Student: The target is large ribosomal subunit protein bL28 from Orientia tsutsugamushi: MSRVCELTGVSVQSGHNVSHSQRKTKRKFLPNLQNVSLFSDSLKKAFKFKVVARAMRTLDKVGGLDCYLLSASDKTLSKSAIEVKKIIKNNESKS

The starting design is an 89-residue minibinder: MDEDERELIRLLIGLIYDGGKLERGEISAEEFDRILGRYQMAVYRVLFRIEDKFGVEIAYAYYERYKEPQRRFRRRLEEVERRERERRQ

Structure prediction before any mutation:
């Protein structure tokens, strides 16, 4: 499902709406997932992820995508994020 | 000039402007932390669009220009936060 932040595992869910059915229901209290390009300094490559804004603050505080992925639990990462983490780990072994 | 490229330039200029306020003590660390978070998200969203339009090499060049000012202001923010905590003992 694409409603989960790829870096933090936070699920974005619609607030429960008890209104009768209407064609245009607009009550949502979820932080939006945003499509971003994140850049790996070690790989010199960009990777696209859907993330919540909080993930960007955390990523900045730890010093970038590489540091974030290497320190994060695989439980919180999407499959694509885990794949990038593996590539970064392999790149470090070769140095 | 493309609209996304103009937006990114405005964001970088804005970050530098607000970072100057932090350096001069005109805004608190808490205020700047919120400002920095907004700039970061906006920048990475614009870089997503620039990469789609112009390719990764151009997007990476803009990323490089954003990266250094942001890291400098992150370090300064952390220093100001420490000083503010020390005053509040």
């Amino acid at each position: 499902m694409s409603r989960v932040c790829e870096l933090t595992g936070v699920s974005v869910q619609s607030g429960h709406n008890v209104s009768h059915s209407q064609r245009k229901t607009k009550r949502k209290f979820l932080p939006n997932l945003q499509n971003v390009s994140l850049f790996s300094d070690s790989l010199k490559k960009a990777f696209k992820f859907k993330v919540v804004a909080r993930a960007m603050r955390t990523l900045d505080k730890v010093g970038g995508l590489d540091c974030y992925l290497l320190s994060a639990s695989d439980k919180t990462l999407s499959k694509s994020a885990i794949e990038v983490k593996k590539i970064i780990k392999n790149n470090e072994s070769k140095s | 000039m493309d609209e996304d490229e103009r937006e990114l330039i405005r964001l970088l200029i804005g970050l530098i402007y607000d970072g100057g306020k932090l350096e001069r003590g005109e805004i608190s660390a808490e205020e700047f932390d919120r400002i920095l978070g907004r700039y970061q998200m906006a920048v990475y969203r614009v870089l997503f669009r620039i990469e789609d339009k112009f390719g990764v090499e151009i997007a990476y060049a803009y990323y490089e220009r954003y990266k250094e000012p942001q890291r400098r202001f992150r370090r300064r923010l952390e220093e100001v936060e420490r000083r503010e905590r020390e005053r509040r003992q």

How does it sit on the target?

Tutor: Every structure and binding effect we discuss is computed, not measured. The binder uses its second and third helices. Its Met41, Tyr44 and Phe48 cover a target surface that includes Val36 and Met56, while its Leu47, Ala59, Tyr60 and Tyr63 surround target Phe39. Salt bridges reach the target's Asp41, Lys48, Arg57 and Asp60.

Student: What does the swap Phe48Glu do to the binder?

Tutor: Predicted affinity decreases sharply. Phe48 rests against target Asn35, Val36 and Lys48, and with glutamate there is no reliable pose. A small charged group probably cannot replace the ring's broad packing surface.

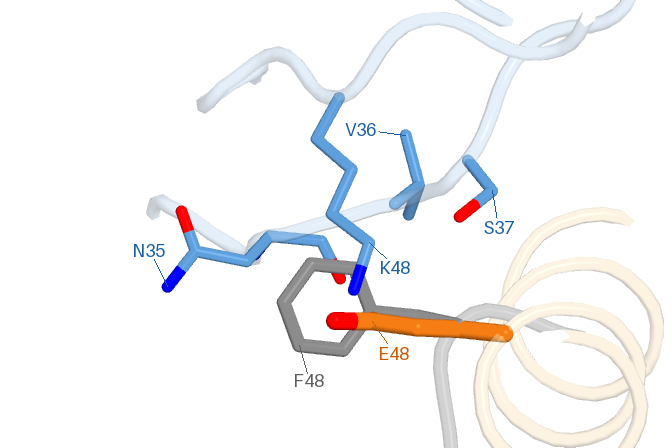
Phe48Glu is shown beside target Asn35, Val36 and Lys48, with the old side chain gray, the new one orange and target residues blue. These views use one predicted model apiece and draw its polar contacts as dashes; the text follows the consensus of the predictions, so the two can differ.

Student: And Gln40Asn?

Tutor: It increases predicted affinity and becomes the running best. Glutamine hydrogen-bonds to target Asp60, which the shorter asparagine only grazes in this model. Elsewhere, binder Val56 gains contact with target Ala46, so the helices may settle a little differently.

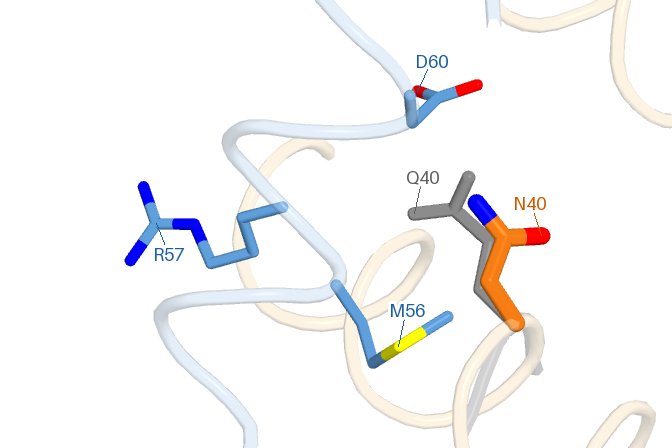
Gln40Asn is shown with target Met56, Arg57 and Asp60.

Student: What about Asn40Met/Glu51Met on that design?

Tutor: Predicted affinity is essentially unchanged, so the running best stays. Met40 lies against target Met56 and Asp60. Met51 gives up glutamate's hydrogen bond to target Ser37, but touches Ala46 as well as Lys48. Gains and losses may cancel.

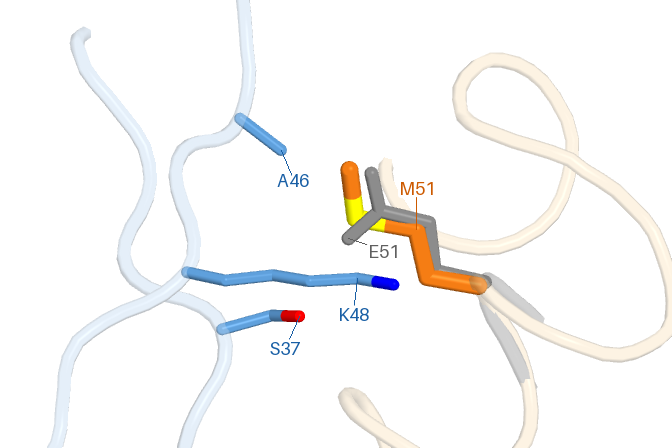
Glu51Met appears beside target Ser37, Ala46 and Lys48.

Student: How does Tyr60Ala fare?

Tutor: There is a large decrease in predicted affinity. Tyrosine contacts target Phe39 and Lys44, and the alanine variant cannot be placed with confidence. A methyl group is presumably too small to fill that space.

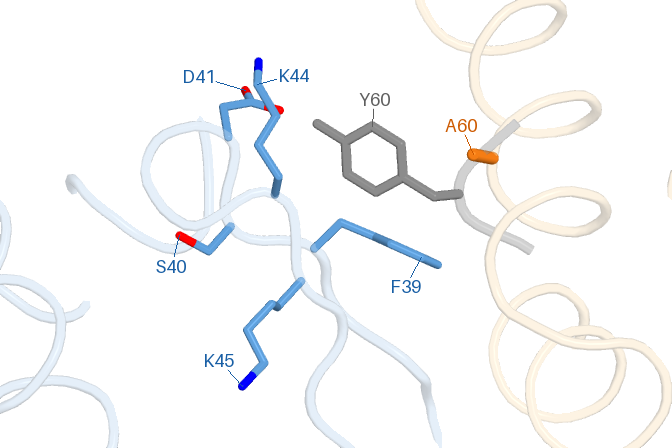
Tyr60Ala is laid onto the earlier design's pose, near target Phe39 and Lys44.

Student: What happens with Tyr44Trp/Tyr60Glu?

Tutor: Predicted affinity decreases greatly, and the binder sits differently. Tyr44 touches target Val36, Leu38 and Met56, with a backbone hydrogen bond to Ser37, whereas tryptophan meets Gln34, Ala53 and Met56. Binder residue 60 leaves target Phe39 and Lys44 for Phe29. Either the added bulk or the lost ring could be responsible.

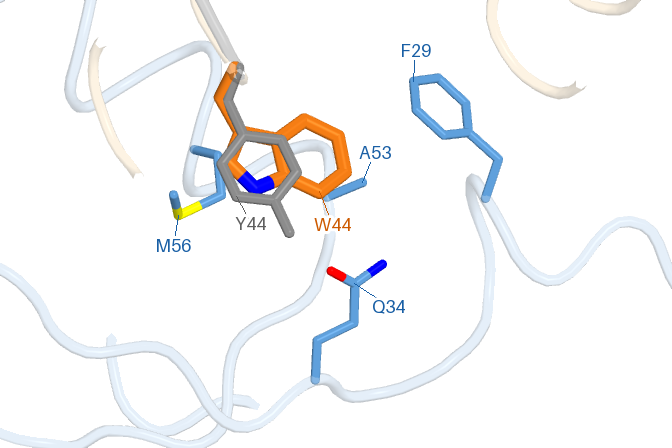
Tyr44Trp is shown with target Gln34, Ala53 and Met56, the old binder laid onto the new pose.

Student: And Met41Asp?

Tutor: This swap decreases predicted affinity steeply. Methionine covers target Gln34, Ala53 and Met56, and no dependable pose emerges with aspartate. Burying a charge against this largely nonpolar patch is probably costly.

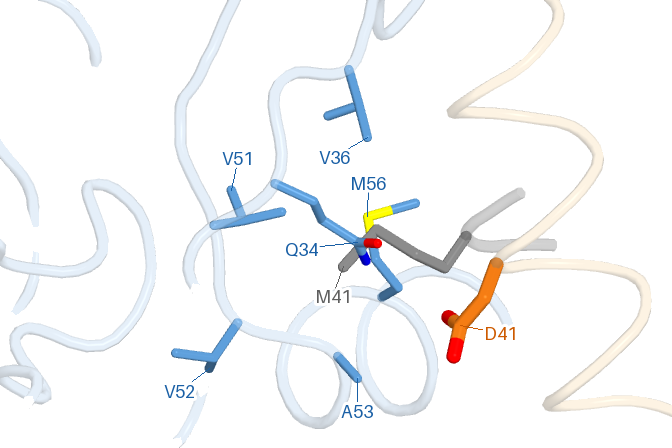
Met41Asp appears with target Gln34, Ala53 and Met56.

Student: What does Met1Leu/Glu51Leu do?

Tutor: Predicted affinity decreases sharply, and the pose becomes uncertain. Binder Met1 has no stable target contact, so suspicion falls on losing Glu51's contacts with target Ser37 and Lys48. Yet methionine is tolerated at 51 in the earlier pair, so a lost hydrogen bond alone does not explain it.

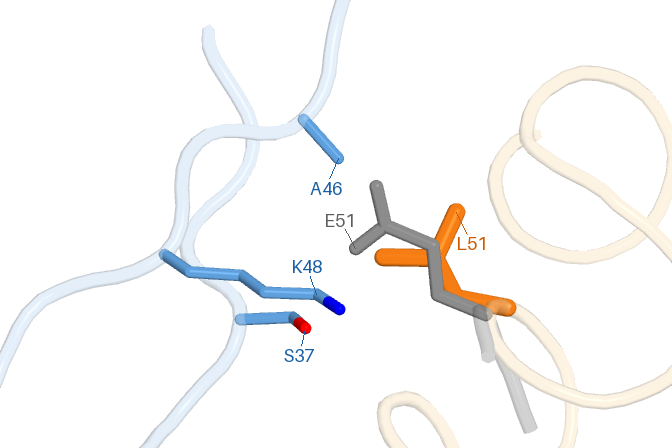
Glu51Leu is drawn with target Ser37, Ala46 and Lys48.

Student: How about Phe48Asp/Val56Asp?

Tutor: The pair decreases predicted affinity. Asp48 still touches target Val36 and hydrogen-bonds to Ser37, and both it and binder Glu51 form salt bridges with target Lys48. But the ring is gone, and Asp56 only brushes target Ala46 and its neighbors. The new polar contacts apparently do not repay the lost packing.

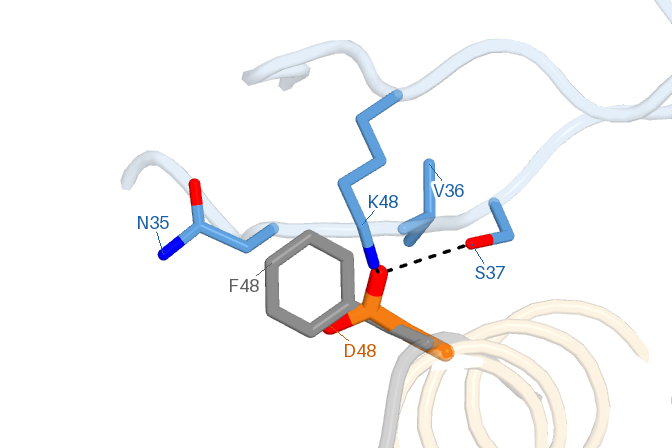
Phe48Asp is shown beside target Val36, Ser37 and Lys48.

Student: And Asp33Glu/Tyr60Asn?

Tutor: A large decrease in predicted affinity follows. Asp33 pairs with target Arg57 and Tyr60 leans on target Phe39 and Lys44, but this variant has no trustworthy pose. Losing the ring could be enough, judging by Tyr60Ala, though Glu33 may contribute.

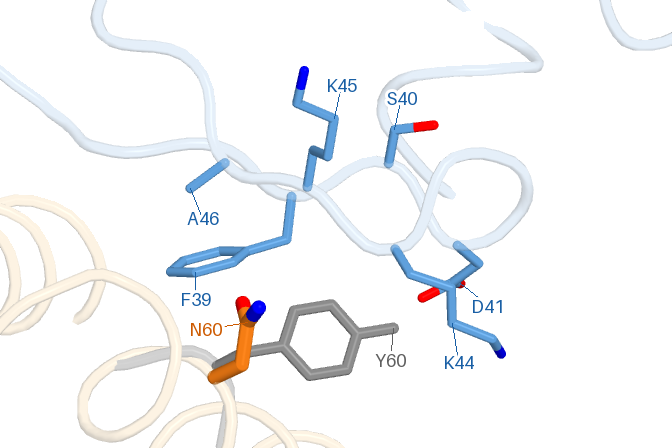
Tyr60Asn is laid onto the earlier design's pose, beside target Phe39 and Lys44.

Student: What comes of Glu51Trp/Ala59Ser?

Tutor: Predicted affinity decreases greatly. Glu51 normally meets target Ser37 and Lys48, and Ala59 meets target Phe39, but now the binder's placement is unclear. Tryptophan may crowd the strand, or serine may be too polar beside the target's ring.

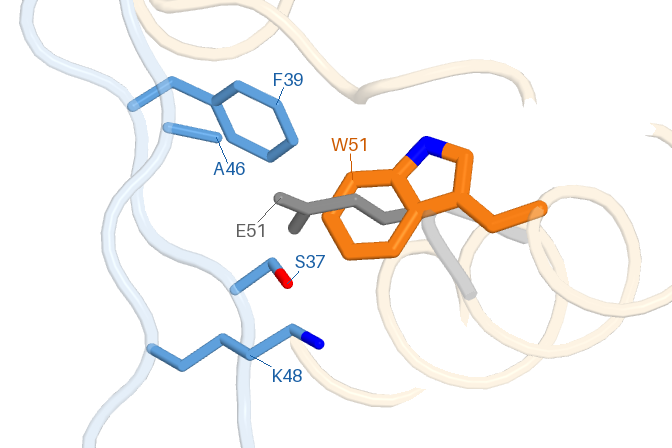
Glu51Trp is laid onto the earlier design's pose, near target Ser37, Phe39 and Lys48.

Student: What about Phe48Ser?

Tutor: Here predicted affinity decreases. Serine touches target Val36 and hydrogen-bonds to Lys48, but loses Asn35. Although binder Arg74 gains contact with target Lys61, the smaller surface at 48 seems to matter more.

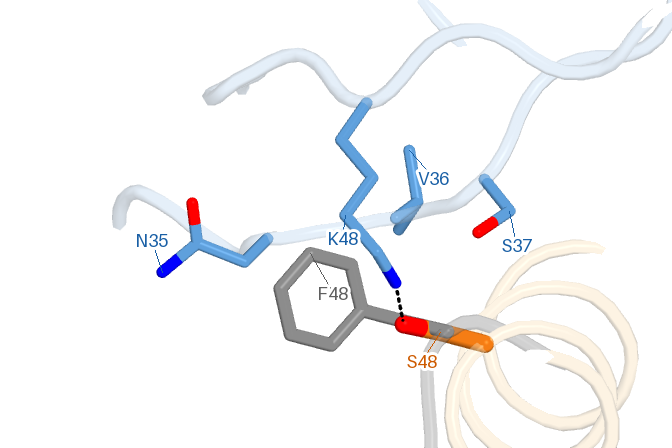
Phe48Ser appears with target Asn35, Val36 and Lys48.

Student: And Met41Asn/Tyr60Phe?

Tutor: Predicted affinity increases, and both swaps join Asn40 in the running best. Asn41 keeps methionine's contacts with target Ala53 and Met56 and adds a hydrogen bond to Gln34, without aspartate's charge. Phe60 keeps a ring against target Phe39 and Lys44 and also reaches Lys45. Either swap could supply the gain.

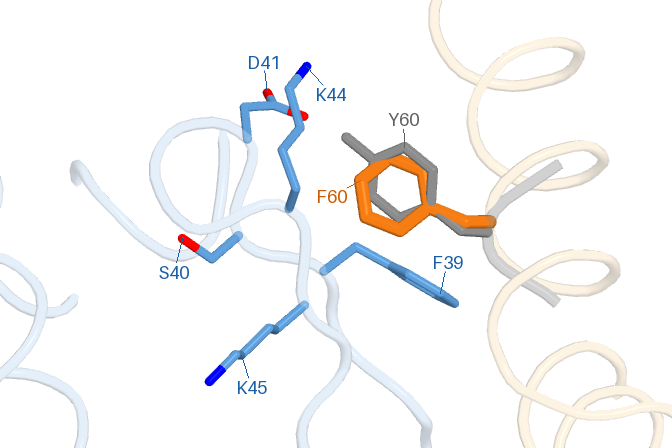
Tyr60Phe is drawn beside target Phe39, Lys44 and Lys45.

Student: How does Asn41Met/Phe48His compare with that?

Tutor: It decreases predicted affinity. Methionine gives up the hydrogen bond to target Gln34. Histidine touches the same target residues as phenylalanine, Asn35, Val36 and Lys48, but is smaller and more polar. Both changes may cost something.

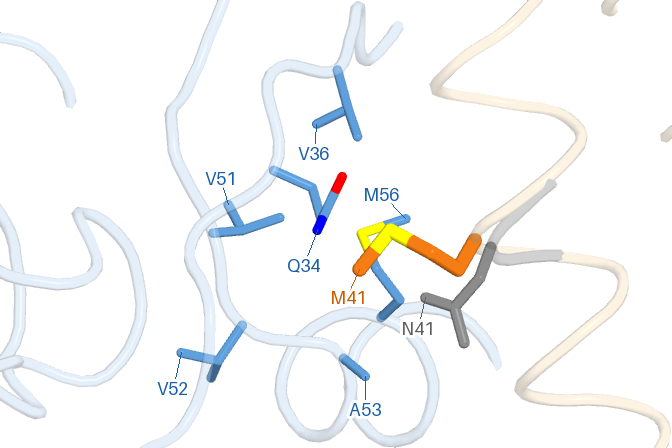
Asn41Met is shown with target Gln34, Ala53 and Met56.

Student: And Asp33Glu/Asn41Met?

Tutor: Again, predicted affinity decreases. Glu33 preserves the salt bridge with target Arg57, but Met41 lacks the bond to target Gln34. Binder Asn40 also loses a hydrogen bond to target Asp60 seen in the running best, and binder Tyr44 loses target Phe39. Both returns to methionine point toward Asn41 being useful, though neither isolates it.

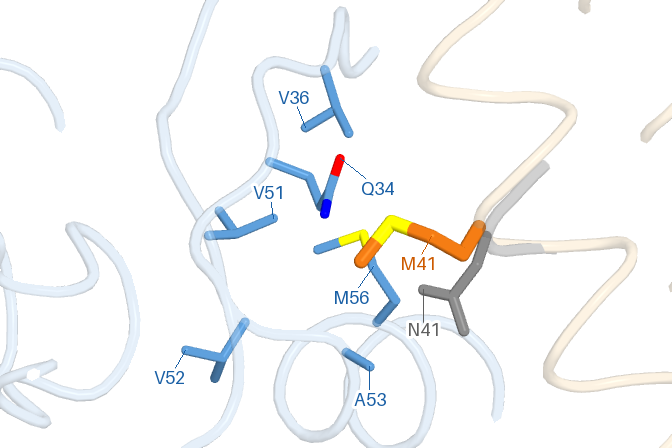
Asn41Met appears among target Gln34, Val36, Ala53 and Met56.

Student: What does Asp33Glu/Val56Asp give?

Tutor: A steep decrease in predicted affinity. The salt bridge from 33 moves from target Arg57 to Lys61, and Asp56 scarcely reaches target Ala46. Binder Arg74 gains contact with target Lys61, while binder Tyr44 loses its backbone bond to target Ser37. A charge probably suits the alanine contact poorly, but the swaps cannot be separated.

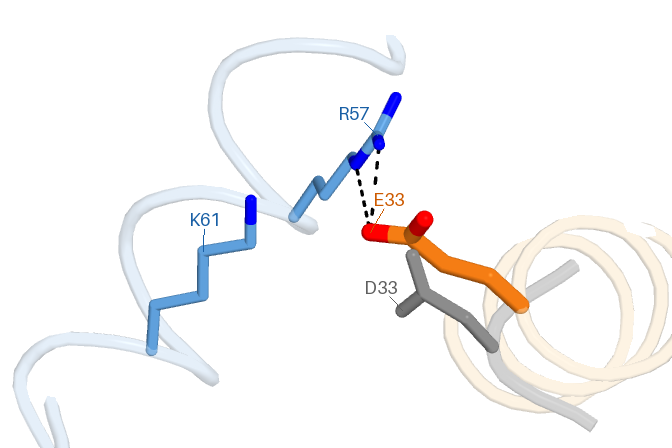
Asp33Glu is drawn with target Arg57 and Lys61.

Student: How about Lys67Arg?

Tutor: Predicted affinity decreases sharply. Both side chains form a salt bridge with target Asp41, although binder Tyr44 loses touch with target Phe39. The contacts do not explain so large an effect.

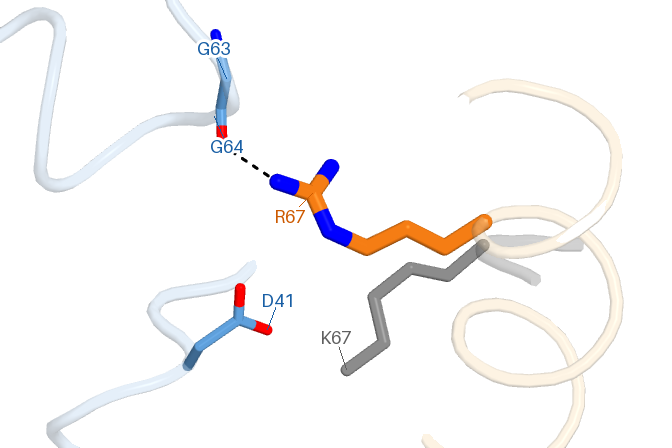
Lys67Arg is shown near target Asp41, Gly63 and Gly64.

Student: And Gly37Ala/Arg45Met?

Tutor: This variant increases predicted affinity and becomes the running best. Gly37 has no steady contact and alanine just grazes target Arg57, while Met45 lies against target Gln34 as arginine does. Alanine may steady the helix, and methionine keeps the packing without a charge, but the contacts do not reveal which helps.

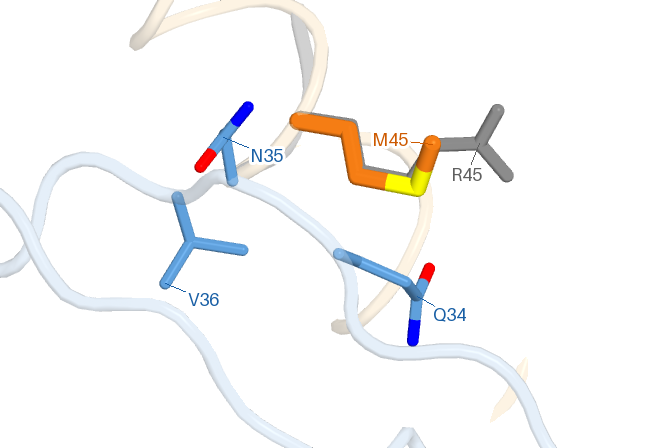
Arg45Met appears beside target Gln34, Asn35 and Val36.

Student: Which design is best overall?

Tutor: The one carrying Gly37Ala/Gln40Asn/Met41Asn/Arg45Met/Tyr60Phe. Its predicted affinity is far above the starting design's, and its interface is modelled with confidence.

Its sequence is: MDEDERELIRLLIGLIYDGGKLERGEISAEEFDRILARYNNAVYMVLFRIEDKFGVEIAFAYYERYKEPQRRFRRRLEEVERRERERRQ

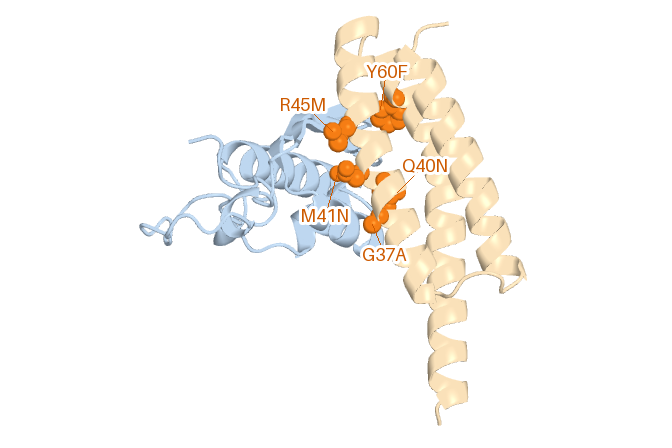
The final complex shows the target in pale blue and the binder in pale orange, with side chains that differ from the start as orange spheres.

Student: So what does this target want from a binder?

Tutor: The predictions favor aromatic packing over the target's strands: binder Phe48 on target Asn35, Val36 and Lys48, binder Tyr44 on target Val36, Leu38 and Phe39, and binder Phe60 on target Phe39. The binder's Leu47, Ala59 and Tyr63 complete that enclosure, and its Val56 covers target Ala46.

They also favor short, neutral amides at binder positions 40 and 41, facing target Asp60 and Gln34, along with Ala37 and Met45. Of the retained swaps, only Gln40Asn is assessed alone. Around this core, binder Asp33 pairs with target Arg57, binder Asp52 with target Lys48, binder Lys67 and Arg71 with target Asp41, and binder Arg74 with target Asp60. Binder Glu51 hydrogen-bonds to target Ser37.

In the binder, the predictions disfavor removing the rings at 48 or 60, aspartate at 41 and arginine at 67. With less certainty, since the evidence comes from paired swaps, they also disfavor Glu33, Trp44, His48, Asp56, and leucine or tryptophan at 51.